Engineer: The target is a glycosyltransferase from Klebsiella pneumoniae: MDDFISVVIPTYNSSRYIVDTILIISDYYPEEKLDVILVDDCSEDIQDLKQLITQFDFVRVCEKTKKTNAADSRNIGIKEAKYNYIFLLDS

The starting design is a 74-residue minibinder: MLKYRPDALKVKITEDNKLIIMATERIAVVFDLKTGEVLQVIPLPEPEGYEPTKEEIERELRRIKKEVRKILKQ

Computed backbone of the complex, before any changes:
Amino acid sequence: MDDFISVVIPTYNSSRYIVDTILIISDYYPEEKLDVILVDDCSEDIQDLKQLITQFDFVRVCEKTKKTNAADSRNIGIKEAKYNYIFLLDS
Amino acid sequence: MLKYRPDALKVKITEDNKLIIMATERIAVVFDLKTGEVLQVIPLPEPEGYEPTKEEIERELRRIKKEVRKILKQ
Repeated sequence: MDDFISVVIPTYNSSRYIVDTILIISDYYPEEKLDVILVDDCSEDIQDLKQLITQFDFVRVCEKTKKTNAADSRNIGIKEAKYNYIFLLDS
Repeated sequence: MLKYRPDALKVKITEDNKLIIMATERIAVVFDLKTGEVLQVIPLPEPEGYEPTKEEIERELRRIKKEVRKILKQ
């Protein structure tokens, strides 16, 4: 597949593993064709998460203002997705 | 993560719509965001090294359809 893709990841207290997750994605698909959207459900570690992802220019975070659930996070990411091929990954 | 090869995707986007790809351990499912229609079910032999059984596919498809309903309701 040579298309541009968006990848939506619901996150909650994920700073411990998020870099590994992002590195795996970038190993499978070229970074220049990636839009990785972390939809964060009011994590306690959000500042750590934000700092860690600055090393990846294809990754961004959407911070929710209210804690809800993964389905809501997925819907937010789908709405924010830049591209029309949208991959929904588990947390 | 991405548990299947991207070139297994047989369905192409029209300009007016988005394709959603969700996966479990044994299948990836492509559905049309606008209609919720399942357009493709892609068996995932990795990491197991063999094709999923019919029973595994049906179980995982039920799980994904449940999640799709939550997406479409919002």

Where does it sit?

Analyst: Binder residues Leu19 and Ile21, in a strand, form backbone hydrogen bonds with target Asn84, Ile86 and Leu88. The binder's opening loop covers target Tyr85 and Phe87, while its helix meets the target helix around Arg74 and Asn75. Structures and binding changes alike come from a computational prediction, not from measurement.

Engineer: What does I21M do in the strand?

Analyst: It ranks far lower, so the start stays. Besides its backbone pairing, binder Ile21 rests against target Phe87. With methionine, the binder cannot be placed reliably. A beta-branched side chain may support this strand better than a long, flexible one.

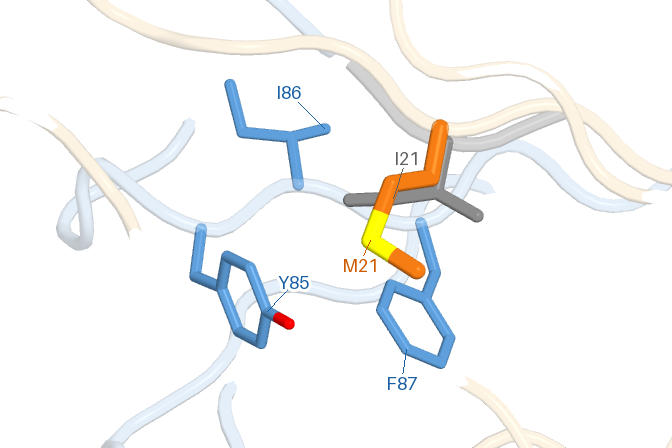
I21M near target Tyr85, Ile86 and Phe87, with the old side chain gray, the new one orange and target residues blue. Here and below, any dashes link polar atoms that lie close in one sampled model; the discussion ignores those that don't recur across predictions.

Engineer: And I13P, in the loop before the strand?

Analyst: It is predicted to improve binding greatly and becomes the best design so far. Proline touches target Asn84 and Tyr85 as isoleucine does, but binder Val11 and Thr14 gain backbone hydrogen bonds to Tyr85 and Asn84, respectively, and binder Leu9 reaches target Phe87. Proline's ring may hold the loop in a suitable shape.

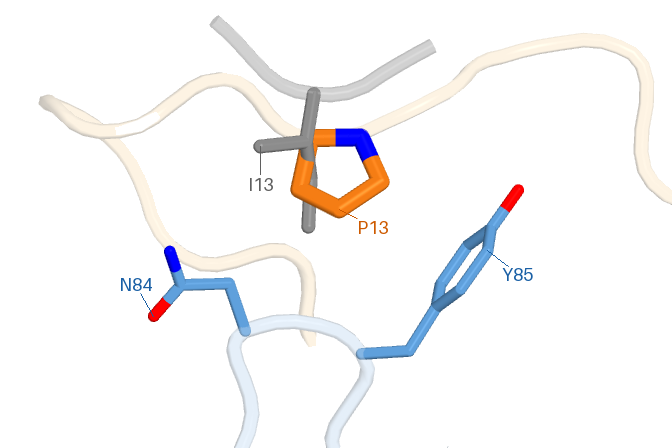
I13P beside target Asn84 and Tyr85.

Engineer: What about R5I, in the opening loop?

Analyst: This is a better predicted binder, and the mutation is kept. Arginine has no lasting target contact, whereas isoleucine lies against target Phe87. Covering that aromatic ring with a nonpolar side chain plausibly outweighs the lost hydrogen bond from binder Gln74 to target Asn75.

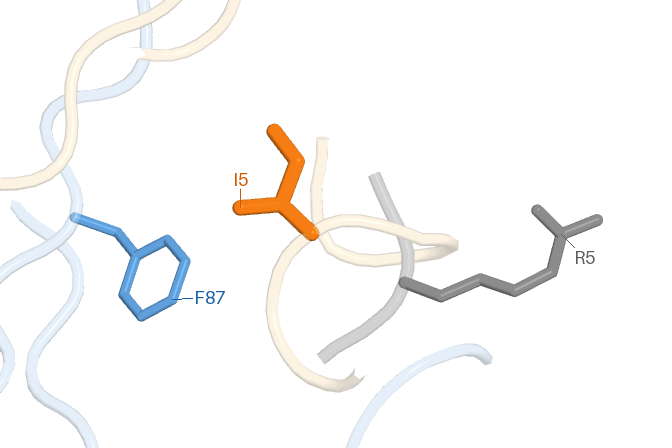
R5I beside target Phe87.

Engineer: How does I20M+I21R+E67V fare?

Analyst: It is expected to be a far weaker binder and is dropped. Beforehand, binder Ile20 nestles among target Ile78, Ile86 and Leu88, Ile21 meets target Phe87, and Glu67 forms a salt bridge with target Arg74. Afterwards, no dependable arrangement emerges. Arginine probably suits the nonpolar strand site poorly, but the mutations cannot be separated.

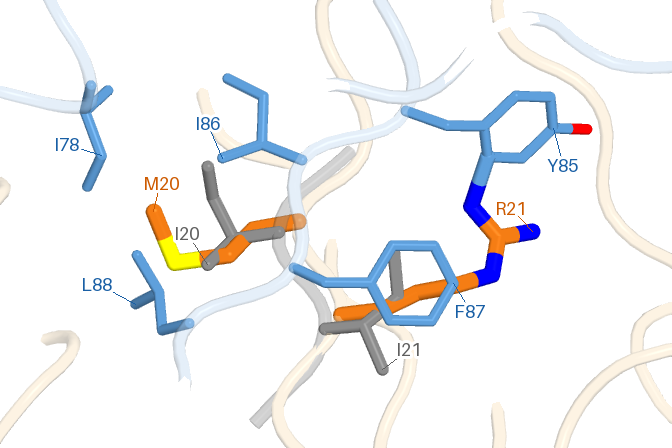
I21R and I20M with target Ile78, Tyr85, Ile86, Phe87 and Leu88.

Engineer: And K73S, near the helix's end?

Analyst: The ranking hardly moves, so the best design so far stands. Neither lysine nor serine consistently touches the target.

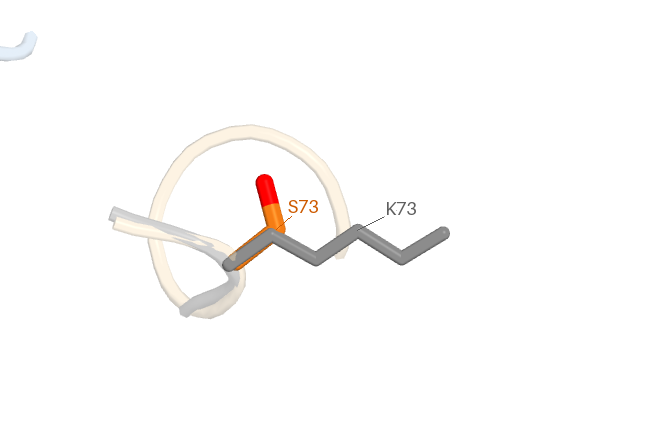
K73S, with no target residue near enough to draw.

Engineer: What happens with the loop mutations L2I+P6F+K12P?

Analyst: Together they are expected to hurt and are not kept. Binder residue 2 trades target Ile25 and Phe87 for Leu89, and residue 6 trades target Met1 for Ile5. Binder residue 12 stays marginal, while Leu33 loses target Ile78. The loop may fit less well overall, though no single mutation can be blamed.

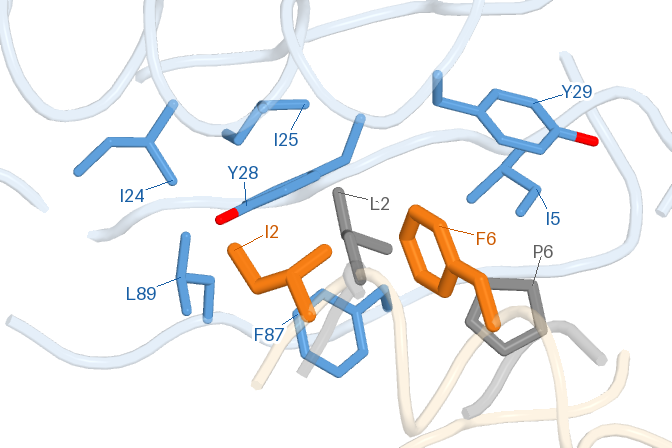
L2I and P6F among target residues including Ile5, Ile25, Tyr29, Phe87 and Leu89.

Engineer: What about K3Q+I5K+E15F, also ahead of the strand?

Analyst: That design ranks lower and is set aside. Binder residue 3 loses target Tyr28, residue 5 loses target Phe87, and residue 15 only grazes target Asn84 either way. Lysine at position 5 is a suspect, since arginine there also lacks steady contact.

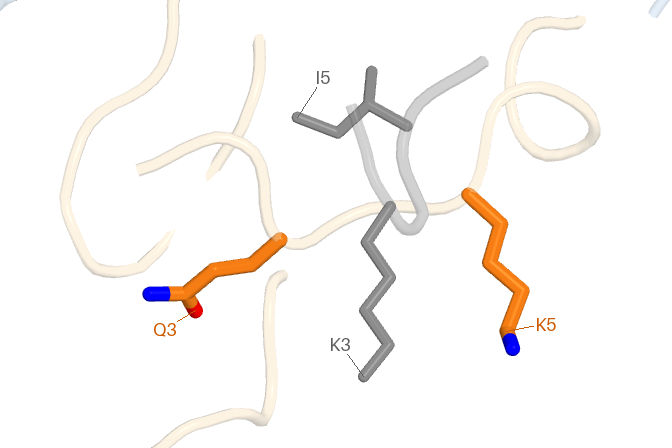
I5K and K3Q, with the old binder overlaid on the new pose and no target residue close enough to show.

Engineer: And V68F+K70E+K73S, all in the helix?

Analyst: It ranks higher and becomes the best design so far. Binder residues 68 and 73 still have no stable target contact, and residue 70 stays against target Ala71. Binder Ile71 shifts from target Ile78 to Ala71 and Arg74, and binder Lys18 gains a hydrogen bond to target Asn84. The binder's Glu67 salt bridge and Val11 hydrogen bond disappear. The helix may settle differently, but no mutation earns individual credit.

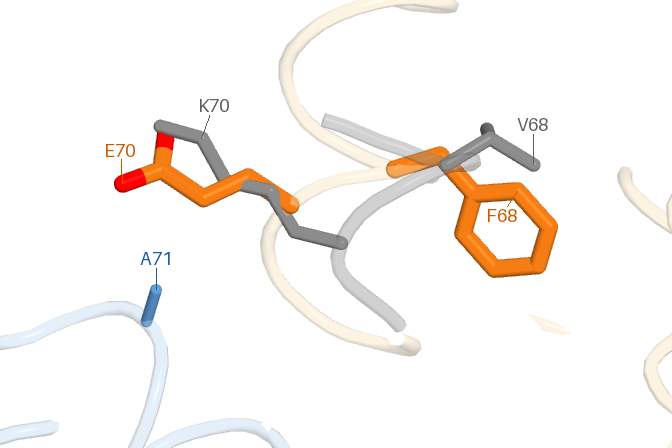
K70E and V68F with target Ala71.

Engineer: What does Q74R do at the binder's tip?

Analyst: Predicted binding is about the same, so glutamine stays. It touches target Ala71, Asp72 and Asn75. Arginine gives up Ala71 and adds a salt bridge to Asp72, while binder Lys18 loses its hydrogen bond. The changes may offset each other.

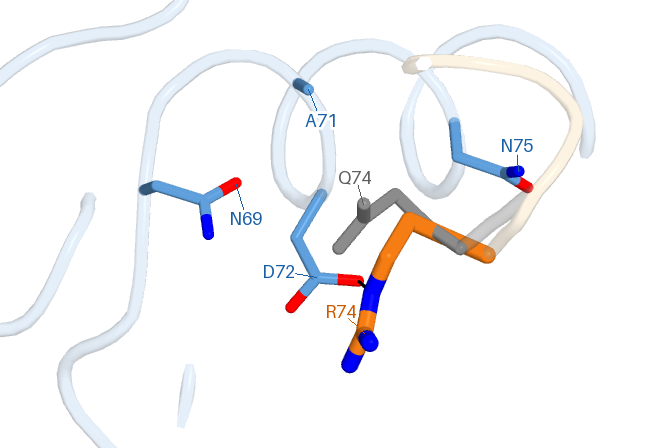
Q74R with target Asn69, Ala71, Asp72 and Asn75.

Engineer: How about N17H+I71K+Q74S?

Analyst: It is a poorer predicted binder and is not carried forward. In the binder's helix, Lys71 gives up target Ala71 and Asn75 and forms a salt bridge with target Asp90, but sits near the like charge of target Arg74. Binder Ser74 only brushes Asn75, and residue 17 loses a faint contact with target Asn84. Repulsion and reduced packing may outweigh the contacts gained.

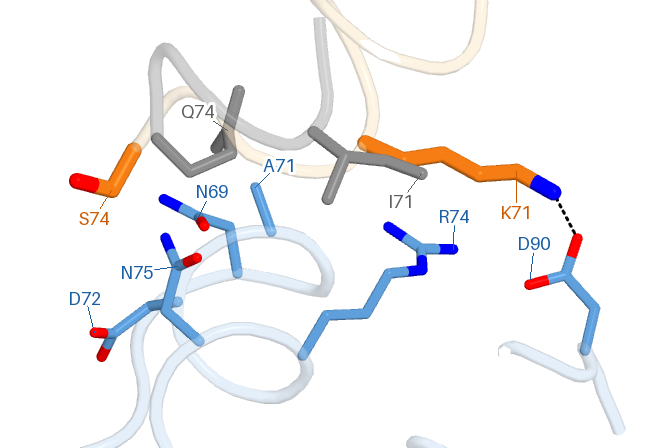
I71K and Q74S near target Ala71, Asp72, Arg74, Asn75 and Asp90, with the old binder overlaid on the new pose.

Engineer: And L9F+I71V+Q74F?

Analyst: The combination is predicted to impair binding, so it is dropped. Binder residue 9 moves from target Met1 and Tyr85 to Phe87, while binder Pro6 loses target Tyr29 and Phe87. Binder Val71 keeps its packing but loses a backbone hydrogen bond to target Asn75, and Phe74 adds target Asn69. The larger ring at position 9 may disturb the opening loop.

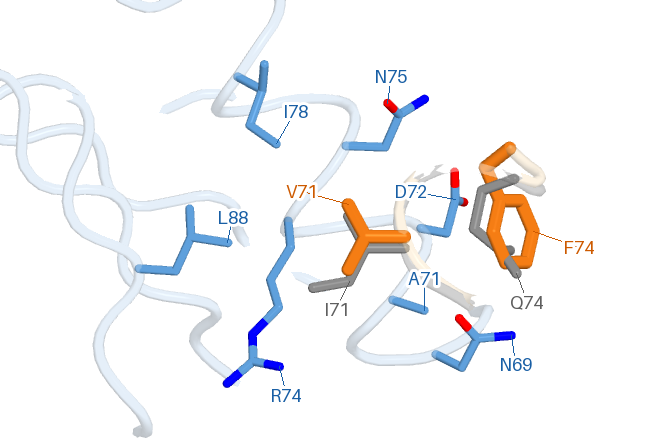
I71V and Q74F among target residues including Asn69, Ala71, Asp72, Arg74 and Asn75.

Engineer: What does E15F do alone?

Analyst: It ranks about level and is not adopted. Either side chain only skims target Asn84. The binder's first few residues exchange contacts around target Phe87 and Leu89, with no evident net benefit.

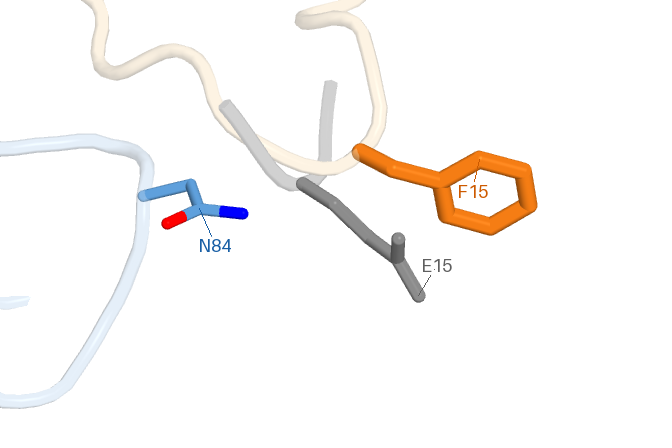
E15F beside target Asn84.

Engineer: And K18H, just before the strand?

Analyst: It is expected neither to help nor to hurt, and lysine stays. Histidine preserves both the hydrogen bond to target Asn84 and the packing against Asn84 and Ile86, which probably explains the tolerance.

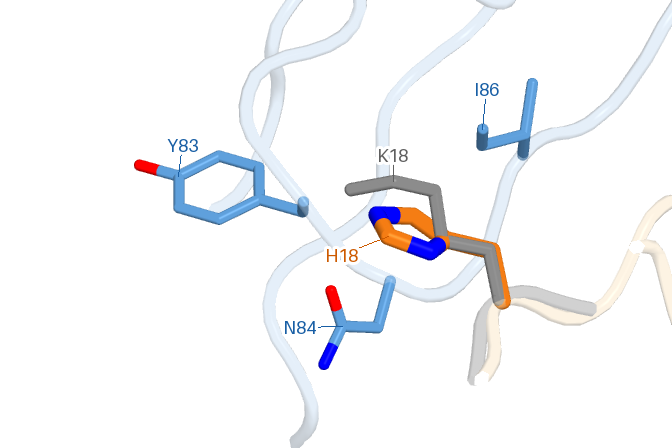
K18H with target Tyr83, Asn84 and Ile86.

Engineer: What about I71V by itself?

Analyst: Expected binding is essentially unchanged, so isoleucine remains. Valine still meets target Ala71, Arg74 and Asn75, though without the backbone hydrogen bond. This points to L9F, Q74F or the combination as the source of that earlier decline.

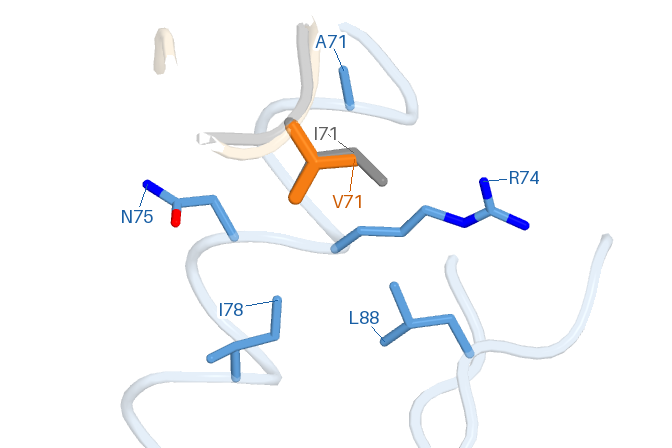
I71V with target Ala71, Arg74, Asn75, Ile78 and Leu88.

Engineer: And K3Q alone?

Analyst: It is a comparable predicted binder and is not kept. Here glutamine retains lysine's contact with target Tyr28, although binder Lys18 loses its hydrogen bond. With E15F also neutral, I5K looks the likeliest liability in K3Q+I5K+E15F, though that design lacks the helix mutations.

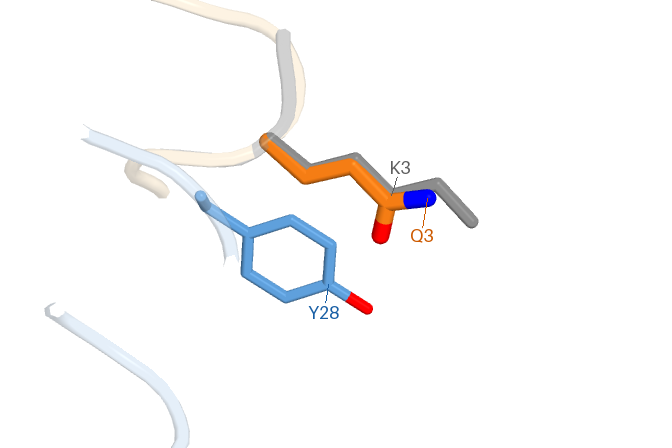
K3Q beside target Tyr28.

Engineer: How does P6E+K65E+R69E compare?

Analyst: It ranks about the same, leaving the best design so far in place. Binder residue 6 loses target Met1, Tyr29 and Phe87, while the helix positions make no regular contact before or after. Binder Met1 and Leu2 rearrange toward target Tyr28 and might compensate, but the contacts do not clearly explain the result.

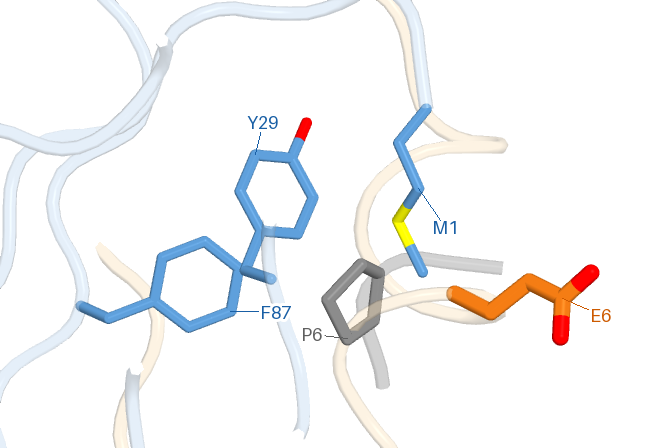
P6E with target Met1, Tyr29 and Phe87.

Engineer: What about K12A, in the loop?

Analyst: Predicted binding holds roughly steady, and lysine is retained. Both residues have only a glancing contact with target Tyr85. Binder Thr14 and Lys18 lose their hydrogen bonds to target Asn84, apparently at little cost.

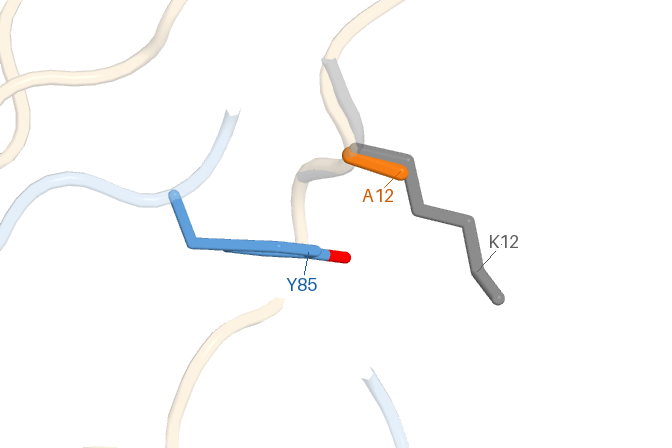
K12A beside target Tyr85.

Engineer: Which design ranks highest overall?

Analyst: The one carrying R5I+I13P+V68F+K70E+K73S, which ranks far above the start and has a confidently predicted interface: MLKYIPDALKVKPTEDNKLIIMATERIAVVFDLKTGEVLQVIPLPEPEGYEPTKEEIERELRRIKKEFREILSQ

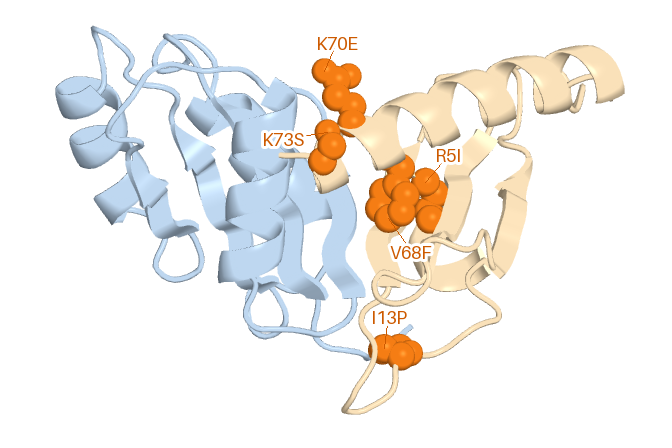
The whole final complex, with the target pale blue, the binder pale orange and side chains that differ from the start as orange spheres.

Engineer: So what does this target want from a binder?

Analyst: The predictions favor a strand at binder positions 19 to 22 that pairs with the target's backbone and lays nonpolar side chains over target Ile78 and Tyr85 through Leu88. At binder position 21, they strongly prefer isoleucine to methionine. In the preceding loop, they favor binder Pro13 beside target Asn84 and Tyr85, and nonpolar Ile5 against target Phe87.

In the binder's helix, they favor Phe68, Glu70 and Ser73 as a set, with isoleucine or valine at position 71. Binder positions 3, 12, 15 and 18 tolerate the single mutations tried, and an added salt bridge at 74 brings no clear gain. The predictions argue against long, flexible side chains at binder position 21 and positive charge at 5. More tentatively, since the evidence comes from combined mutations, they disfavor a bulky ring at 9 and lysine at 71, next to target Arg74.